Student: One arginine on a helix of the target meets both antibody chains, through its side chain and its backbone. The target is a thioredoxin family protein from a Nitrospirota bacterium, possibly just one domain, and the binder is an Fv.

Target: MAEEIVWGKSLRSALEQARTGNKLVLVAFLSRECEACIKMNKCTLITESVREYIKKYFVPVKYESGKDSDQFMRFGVTEKPAVIVFDSAGNEILRKIGYFEPGIFIEKLEKARKKAAHKAVRQ

Starting design: VH: QVQLVQSGAEVKKPGSSVKVSCKASGDTKGVPIVSWVRQAPGQGLEWMGGILRSDGETNYAPKFQDTVTITADKSTNTVYMEMRSLRSEDTAVYYCASSPGRGRSGYFLAPWGQGTLVTVSS VL: QSALTQPASVSGSPGQSITISCTGTSSDSALFNYVSWYQQHPGKAPKLMIFDVSKRPSGVSNRFSGSKSGNTASLTISGLQVEDEADYYCSSGNITRLTEVFGGGTKLTVL

The predicted pose of the binder on its target:
């Protein structure tokens, strides 16, 4: 049926893929136990519209609470769920905390893309 | 509070290798990243590379990509910098420095180790 | 990453103010959101004086201040003291890429 998001495990690899593919990097900070994280997975990230939007414009990376605690610390992520968008040079473009409905989540991601495109033109 | 103590000075011949250690003590949970910086006599600071201690992810300045390996041993809170194929121009003081990551108070290198002089001569 | 350019030397008299510049070759001013400044006396390890452009760590005198405009960061030392005579380095880091770059350094002489 519809395929799940294929999450990467390496931010370094994702940044290189984003550079060669002219994409952004989407990093999700999640937990198996947090109710808002479960809702994000089951109600938003599973949807075809979100999956297709992410696949088209982003290289997705997932970090899991506990397992990847140093990555949470590295980026100052203290609340879950969270997403951070980077451009391919590693600059943070957008950071959002909490659950978002599919349409709202796509709007946030689109704003990040427009912000990154504006920055690239001015370089 | 975190302190970084480096291994002692070394004298090496050209073509050999050196491995410098940097041991962290104190509240090391707030020190996910360690960088290596060198300074040749009379010269400025030169970043060599860095490591995320928990998983060993590294990155290097292009100049050092092929000759330097940075590793971490979590059980001893020690980071190592190994430089191979030493040349006389690699004579320098080598510093380790830590970074707490972005989420505590921004990004910076502090504290610094005391430095390790590596002298490369025939 | 782009090199950071600093003047080779600056000088001032006790009690005066001086400014040391740090200019990147990149047009991306966002890279300068994380500029740090380090003081180094001869034979000593560098000491963090300013981070995140303008923040001072605990124990650093308020005579030291930082700012930026476009691709140029500045360190200002007011009320110069003889003990301020040292080398000063700017740096810019990218924690996402685990990269850092230093400026060439500026020798401050207090006359």
């Amino acid at each position: 049926m519809a395929e799940e998001i294929v999450w990467g495990k390496s931010l370094r690899s994702a940044l290189e893929q984003a550079r060669t593919g002219n994409k952004l990097v989407l990093v999700a900070f999640l937990s198996r136990e947090c109710e808002a994280c479960i809702k994000m997975n089951k109600c938003t990230l599973i949807t075809e519209s979100v999956r297709e939007y992410i696949k088209k414009y982003f290289v997705p990376v997932k970090y899991e609470s506990g397992k990847d605690s140093d990555q949470f610390m590295r980026f100052g992520v203290t609340e879950k769920p969270a997403v951070i968008v980077f451009d391919s040079a590693g600059n943070e473009i957008l950071r959002k905390i909490g659950y978002f409905e599919p349409g709202i989540f796509i709007e946030k991601l689109e704003k990040a893309r427009k912000k990154a495109a504006h920055k690239a033109v001015r370089q | 509070q975190v302190q970084l103590v480096q291994s002692g000075a070394e004298v090496k011949k050209p073509g050999s290798s050196v491995k410098v250690s940097c041991k962290a003590s104190g509240d090391t949970k707030g020190v996910p990243i360690v960088s290596w910086v060198r300074q040749a006599p009379g010269q400025g600071l030169e970043w060599m590379g860095g490591i995320l201690r928990s998983d060993g992810e590294t990155n290097y300045a292009p100049k050092f990509q092929d000759t330097v390996t940075i590793t971490a041993d979590k059980s001893t809170n020690t980071v190592y910098m190994e430089m191979r194929s030493l040349r006389s121009e690699d004579t320098a003081v080598y510093y380790c420095a830590s970074s707490p990551g972005r989420g505590r108070s921004g990004y910076f290198l502090a504290p610094w180790g005391q430095g390790t002089l590596v002298t490369v001569s025939s | 990453q782009s090199a950071l350019t600093q003047p080779a030397s600056v000088s001032g008299s006790p009690g005066q103010s001086i400014t040391i510049s740090c200019t990147g070759t990149s047009s991306d001013s966002a890279l300068f959101n994380y500029v740090s400044w380090y003081q180094q006396h001869p034979g000593k390890a560098p000491k963090l004086m300013i981070f995140d452009v303008s923040k001072r760590p605990s124990g650093v005198s308020n005579r030291f201040s930082g700012s930026k405009s476009g691709n140029t960061a500045s360190l200002t030392i007011s009320g110069l003291q003889v003990e301020d005579e040292a080398d000063y380095y700017c740096s810019s880091g990218n924690i996402t890429r685990l990269t850092e770059v230093f400026g060439g350094g500026t020798k401050l002489t207090v006359l």

Tutor: That is Arg74. Binder residues carry H: or L: for the heavy or light chain, target residues have no prefix, and numbering is sequential along each chain. All structures and binding effects here are computed, not measured. Each candidate is compared with the parent, the best design so far.

Student: L:Thr96, in CDR-L3, packs against Leu11, Phe75, Phe86 and Gly90. It also hydrogen-bonds to the Gly90 backbone and, through its own backbone, to Arg74. What does L:T96V do?

Tutor: It is predicted to impair binding, and no reliable pose emerges. Valine has nearly the same shape, so the missing hydroxyl may matter even in these greasy surroundings.

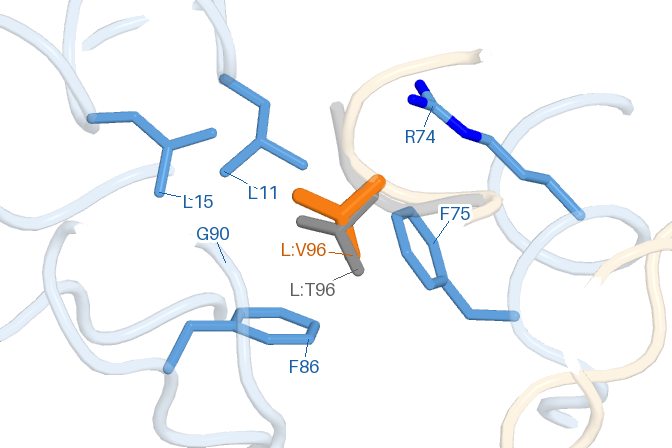
L:T96V near Leu11, Phe75 and Phe86, with the old side chain gray, the new one orange and the target's residues blue. Here and below, any dashes link polar atoms that lie close in one sampled model; the text follows the consensus of the predictions, so the two can differ.

Student: In CDR-H2, H:Leu52 grazes Gln71 and Arg74, while H:Thr58 makes a backbone hydrogen bond to Arg12. What about H:L52F/H:T58I?

Tutor: Predicted binding is about the same, so the parent stays. The phenylalanine rests against Asp70, Gln71 and Arg74. The isoleucine keeps the Arg12 bond, which needs only its backbone.

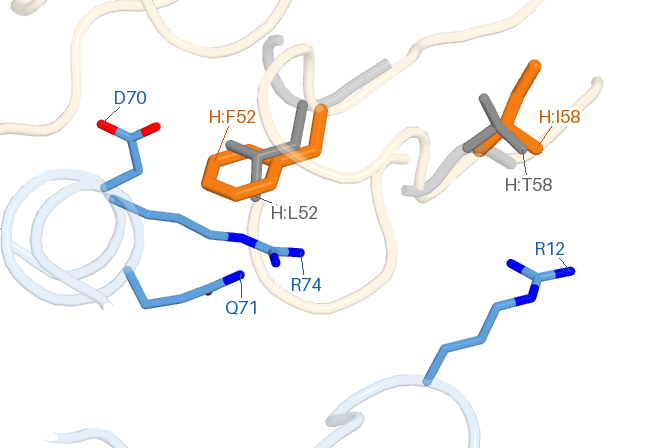
H:L52F/H:T58I with Arg12, Asp70, Gln71 and Arg74.

Student: H:L52I/L:S27N changes that same leucine and a CDR-L1 serine that brushes Gln123. How does it fare?

Tutor: The prediction hardly moves. The isoleucine packs against Gln71 and Arg74, and the asparagine finds no lasting partner. H:Ser54 and H:Glu57 gain hydrogen bonds to Asp70 and Arg12, but H:Asp55 comes near the like-charged Asp68, perhaps offsetting them.

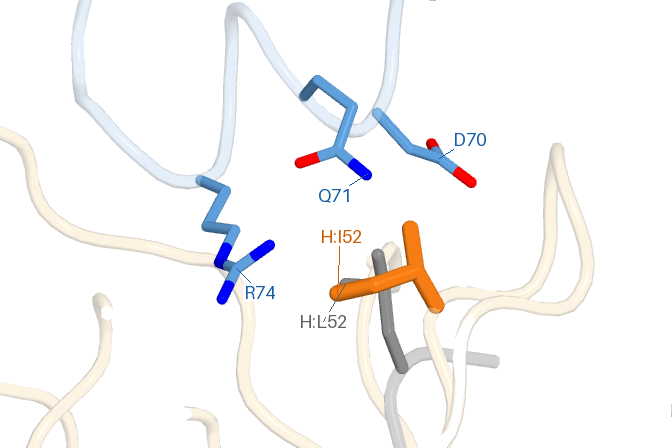
H:L52I with Asp70, Gln71 and Arg74.

Student: And H:L52F alone, replacing that light touch on Gln71 and Arg74?

Tutor: It is predicted to leave binding essentially unchanged. The ring again covers Asp70, Gln71 and Arg74, while H:Ser54 loses its hydrogen bond to Asp70. The position seems to accept several hydrophobic shapes.

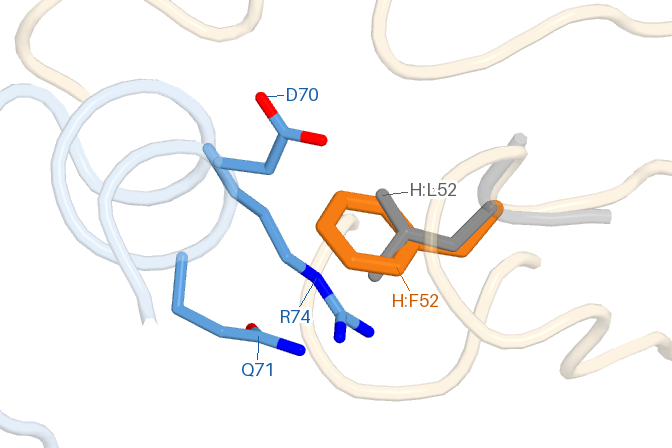
H:L52F with Asp70, Gln71 and Arg74.

Student: H:N59W/L:T96L replaces a CDR-H2 asparagine that skims Arg12, plus the threonine against Leu11, Phe75 and Phe86. What happens?

Tutor: This candidate is predicted to bind far more weakly, with no trustworthy pose. Both mutations add bulk and could crowd the interface, but the pair cannot tell us which is responsible.

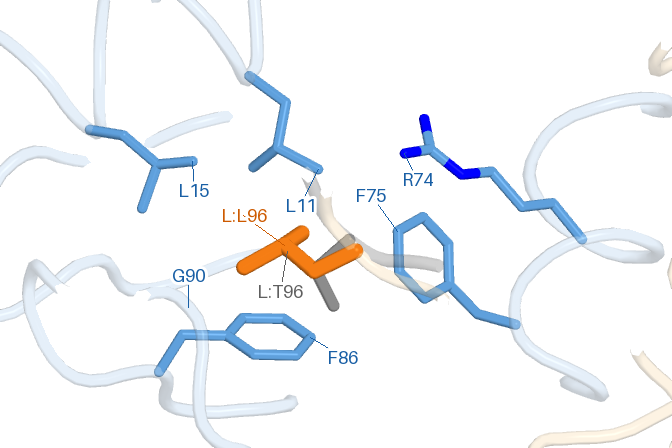
L:T96L with Leu11, Arg74, Phe75, Phe86 and Gly90.

Student: What does L:T96L do by itself at that patch?

Tutor: It too is predicted to impair binding severely, leaving the pose uncertain. Leucine both removes the hydroxyl and takes more room, which may overfill the site. It is enough to account for the previous result, so the tryptophan's effect remains unknown.

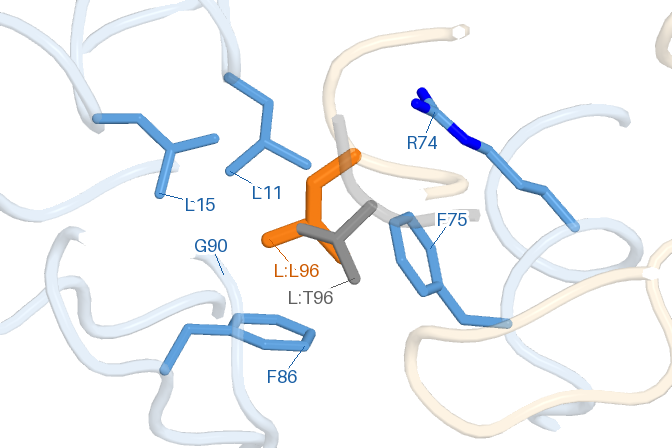
L:T96L alone, with Leu11, Phe75, Phe86 and Gly90.

Student: L:Leu98, also in CDR-L3, lies against Arg74. What about L:L98Q?

Tutor: The candidate is predicted to bind much more weakly, and no dependable pose is found. Arginine has a hydrocarbon stem and a flat head that can rest on nonpolar groups, and leucine probably supports it better than polar glutamine does.

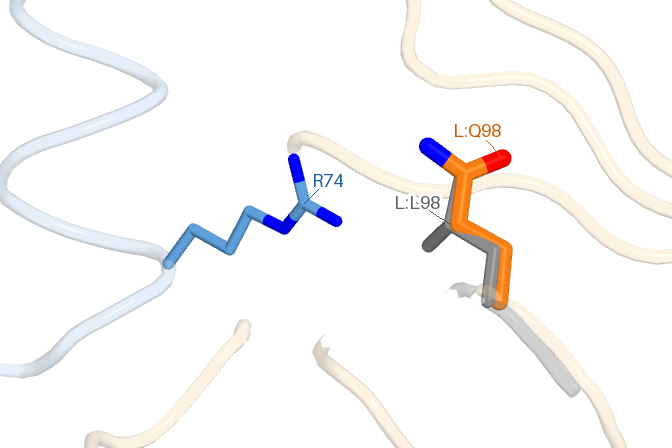
L:L98Q beside Arg74.

Student: L:Asp28, in CDR-L1, forms a salt bridge with Lys119. What follows from L:D28Q?

Tutor: No appreciable change in binding is predicted, although the glutamine makes no steady contact. The bridge is probably worth little, as is common where water competes for both charges. The starting design is still the parent.

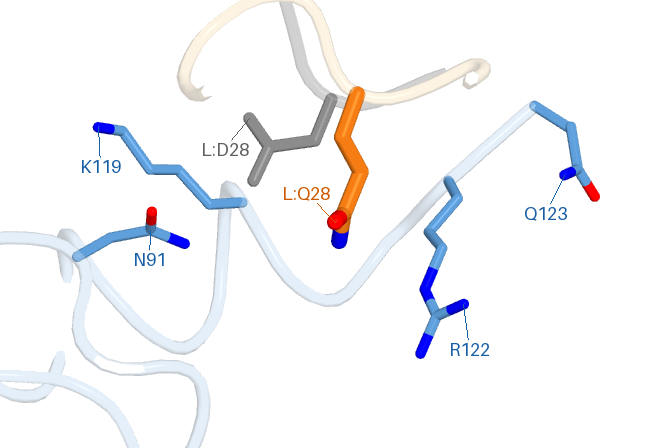
L:D28Q with Asn91, Lys119, Arg122 and Gln123.

Student: H:Pro32, in CDR-H1, packs against Met73. How does H:P32L do?

Tutor: It is predicted to improve binding and becomes the parent. Leucine keeps Met73 and also reaches Asp70 and Arg74, so the gain plausibly comes from covering more of that helix with a nonpolar side chain.

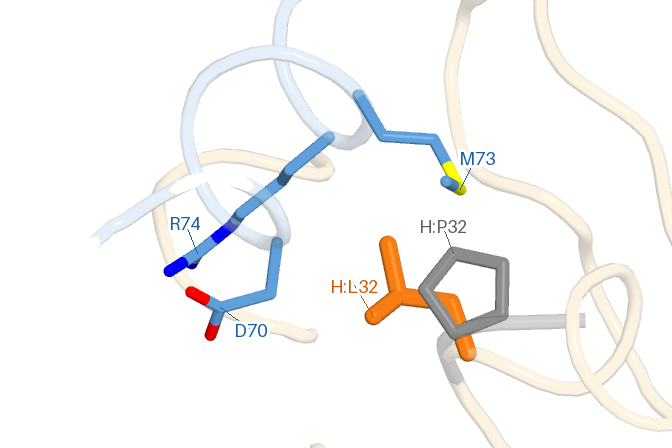
H:P32L with Asp70, Met73 and Arg74.

Student: H:Gly101, in CDR-H3, only just meets Met73 and Arg74. And H:G101L?

Tutor: That mutation is predicted to impair binding greatly, with no convincing pose. There may be no room for a side chain, or the loop may need a backbone shape that glycine adopts most easily.

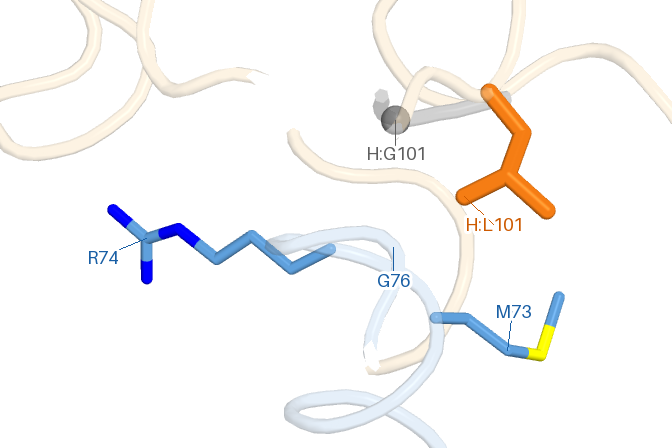
H:G101L with Met73, Arg74 and Gly76.

Student: H:L52F/H:D55E changes two CDR-H2 residues: the leucine grazing Gln71 and Arg74, and an aspartate grazing Gln71. What is the result?

Tutor: The pair is predicted to bind more tightly, and both mutations carry forward. The ring packs against Asp70, Gln71 and Arg74, while the longer glutamate hydrogen-bonds to Gln71 despite lying near Asp68. H:L52F was neutral in the earlier parent, which hints at a role for the glutamate, but H:D55E is never tested alone and the two may cooperate.

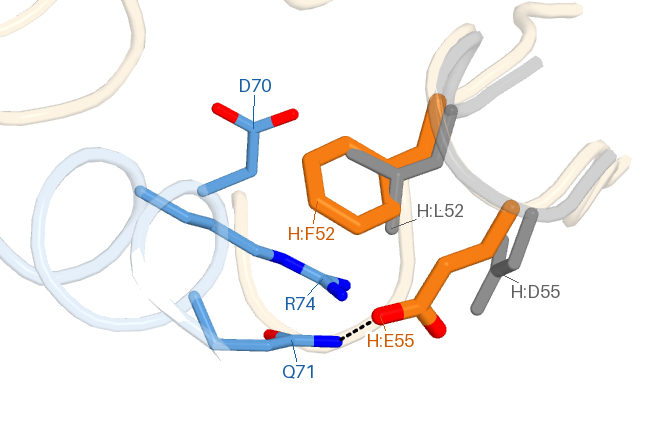
H:L52F/H:D55E with Asp70, Gln71 and Arg74.

Student: In this parent, L:Arg97 of CDR-L3 packs against Ala89 and hydrogen-bonds to the backbones of Ser88 and Ala89. What does L:R97I do?

Tutor: It is predicted to improve binding, giving a new parent. Isoleucine makes only glancing contact with Leu15, Arg74, Ala89 and Gly90. Meanwhile H:Leu32 loses touch with Arg74, and L:Thr96 loses its hydrogen bond to Gly90. These contacts do not explain the gain, though removing a positive charge near the target's arginines might help.

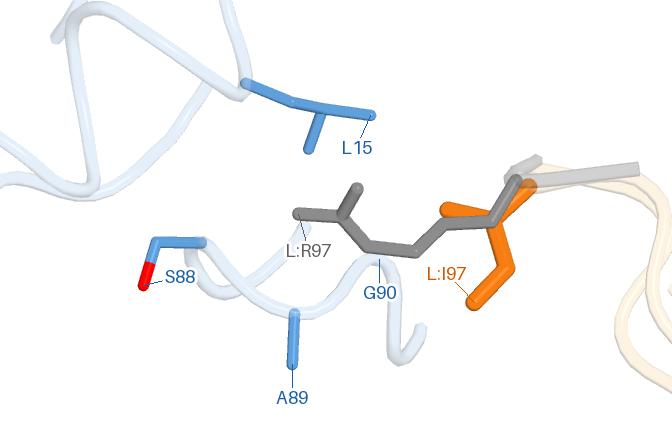
L:R97I with Leu15, Ser88, Ala89 and Gly90.

Student: L:Thr96 now packs against Leu11, Phe75, Phe86 and Gly90, with its backbone bonded to Arg74. How does L:T96V fare here?

Tutor: Binding is predicted to be far weaker. Yet valine keeps all those contacts, and H:Leu32 regains Arg74, so the contacts leave the loss unexplained. The Gly90 hydrogen bond cannot be the whole story, since this parent already lacks it. The hydroxyl might instead help shape the loop.

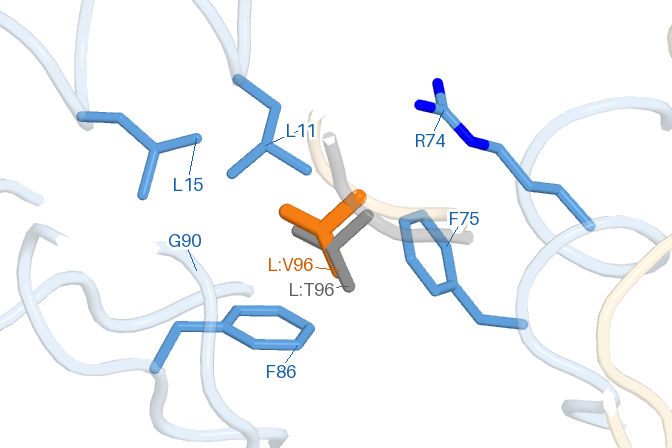
L:T96V with Leu11, Arg74, Phe75, Phe86 and Gly90.

Student: H:Leu32 sits against Asp70 and Met73. What about H:L32M?

Tutor: The methionine version is predicted to bind more weakly, even though it touches Arg74 as well as those two. Reach alone is therefore not enough. Branched leucine may fit more snugly, with less flexibility to give up on binding.

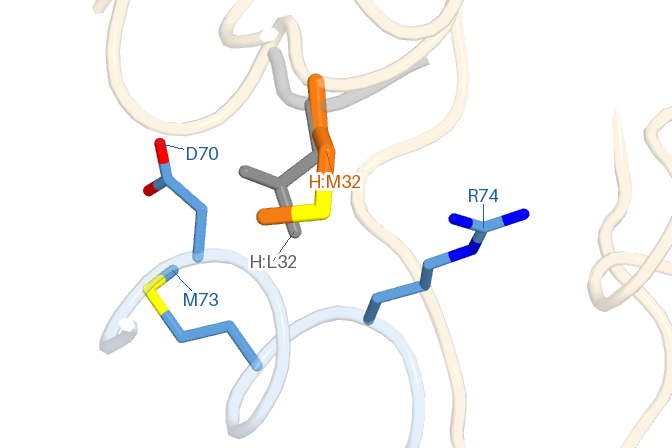
H:L32M with Asp70, Met73 and Arg74.

Student: And H:L32K, at the same spot against Asp70 and Met73?

Tutor: It is predicted to impair binding sharply. Lysine retains only Met73 and forms no salt bridge with Asp70. An unpaired charge beside a methionine and near Arg74 is probably costly.

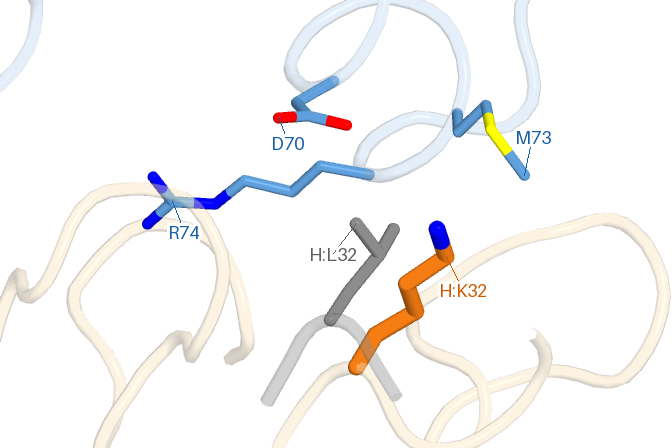
H:L32K with Asp70, Met73 and Arg74.

Student: H:Glu57, in CDR-H2, packs against Arg12 and forms salt bridges with both Arg12 and Arg74. What does H:E57L do?

Tutor: This candidate is predicted to bind much more weakly. Leucine still touches Arg12, and L:Thr96 recovers its Gly90 hydrogen bond, but both bridges are gone. Unlike L:Asp28, this acid pairs with two arginines at the heart of the site, which likely makes its charge hard to spare.

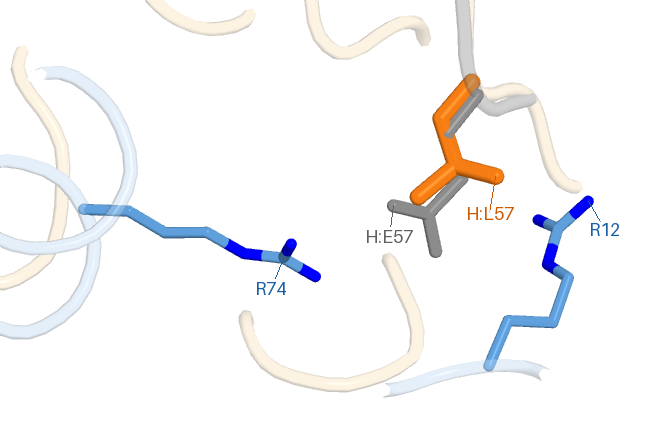
H:E57L with Arg12 and Arg74.

Student: Which design comes out best overall?

Tutor: The one carrying H:P32L/H:L52F/H:D55E/L:R97I. It is predicted to bind far more tightly than the start, with a confidently modelled interface.

Final design: VH: QVQLVQSGAEVKKPGSSVKVSCKASGDTKGVLIVSWVRQAPGQGLEWMGGIFRSEGETNYAPKFQDTVTITADKSTNTVYMEMRSLRSEDTAVYYCASSPGRGRSGYFLAPWGQGTLVTVSS VL: QSALTQPASVSGSPGQSITISCTGTSSDSALFNYVSWYQQHPGKAPKLMIFDVSKRPSGVSNRFSGSKSGNTASLTISGLQVEDEADYYCSSGNITILTEVFGGGTKLTVL

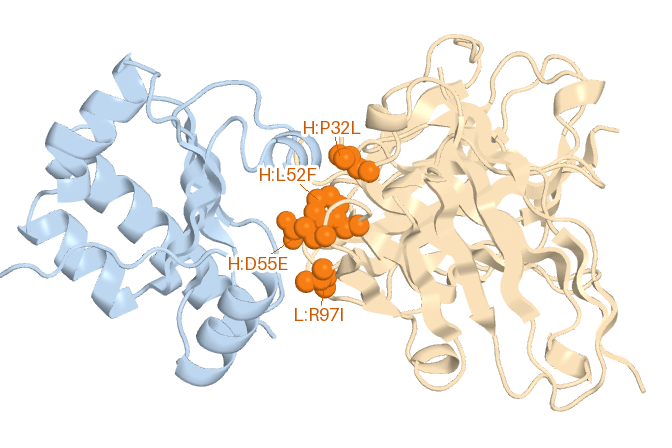
The whole final complex, with the target pale blue, the binder pale orange and the side chains that differ from the start as orange spheres.

Student: So what does this target want from a binder?

Tutor: The predictions favor surrounding Arg74. That means glutamate at H:57 to bridge it and Arg12, leucine at L:98, and backbone hydrogen bonds from L:Ile95 and L:Thr96. The Leu11, Phe75 and Phe86 patch prefers small, polar threonine at L:96 to either valine or leucine.

Along the helix, they favor a branched nonpolar leucine at H:32 against Asp70 and Met73, and phenylalanine at H:52 together with glutamate at H:55 around Gln71. Isoleucine suits L:97 better than arginine, while the Lys119 salt bridge appears optional.

They argue against bulk at H:101, methionine or especially lysine at H:32, a polar replacement at L:98, and losing the charge at H:57.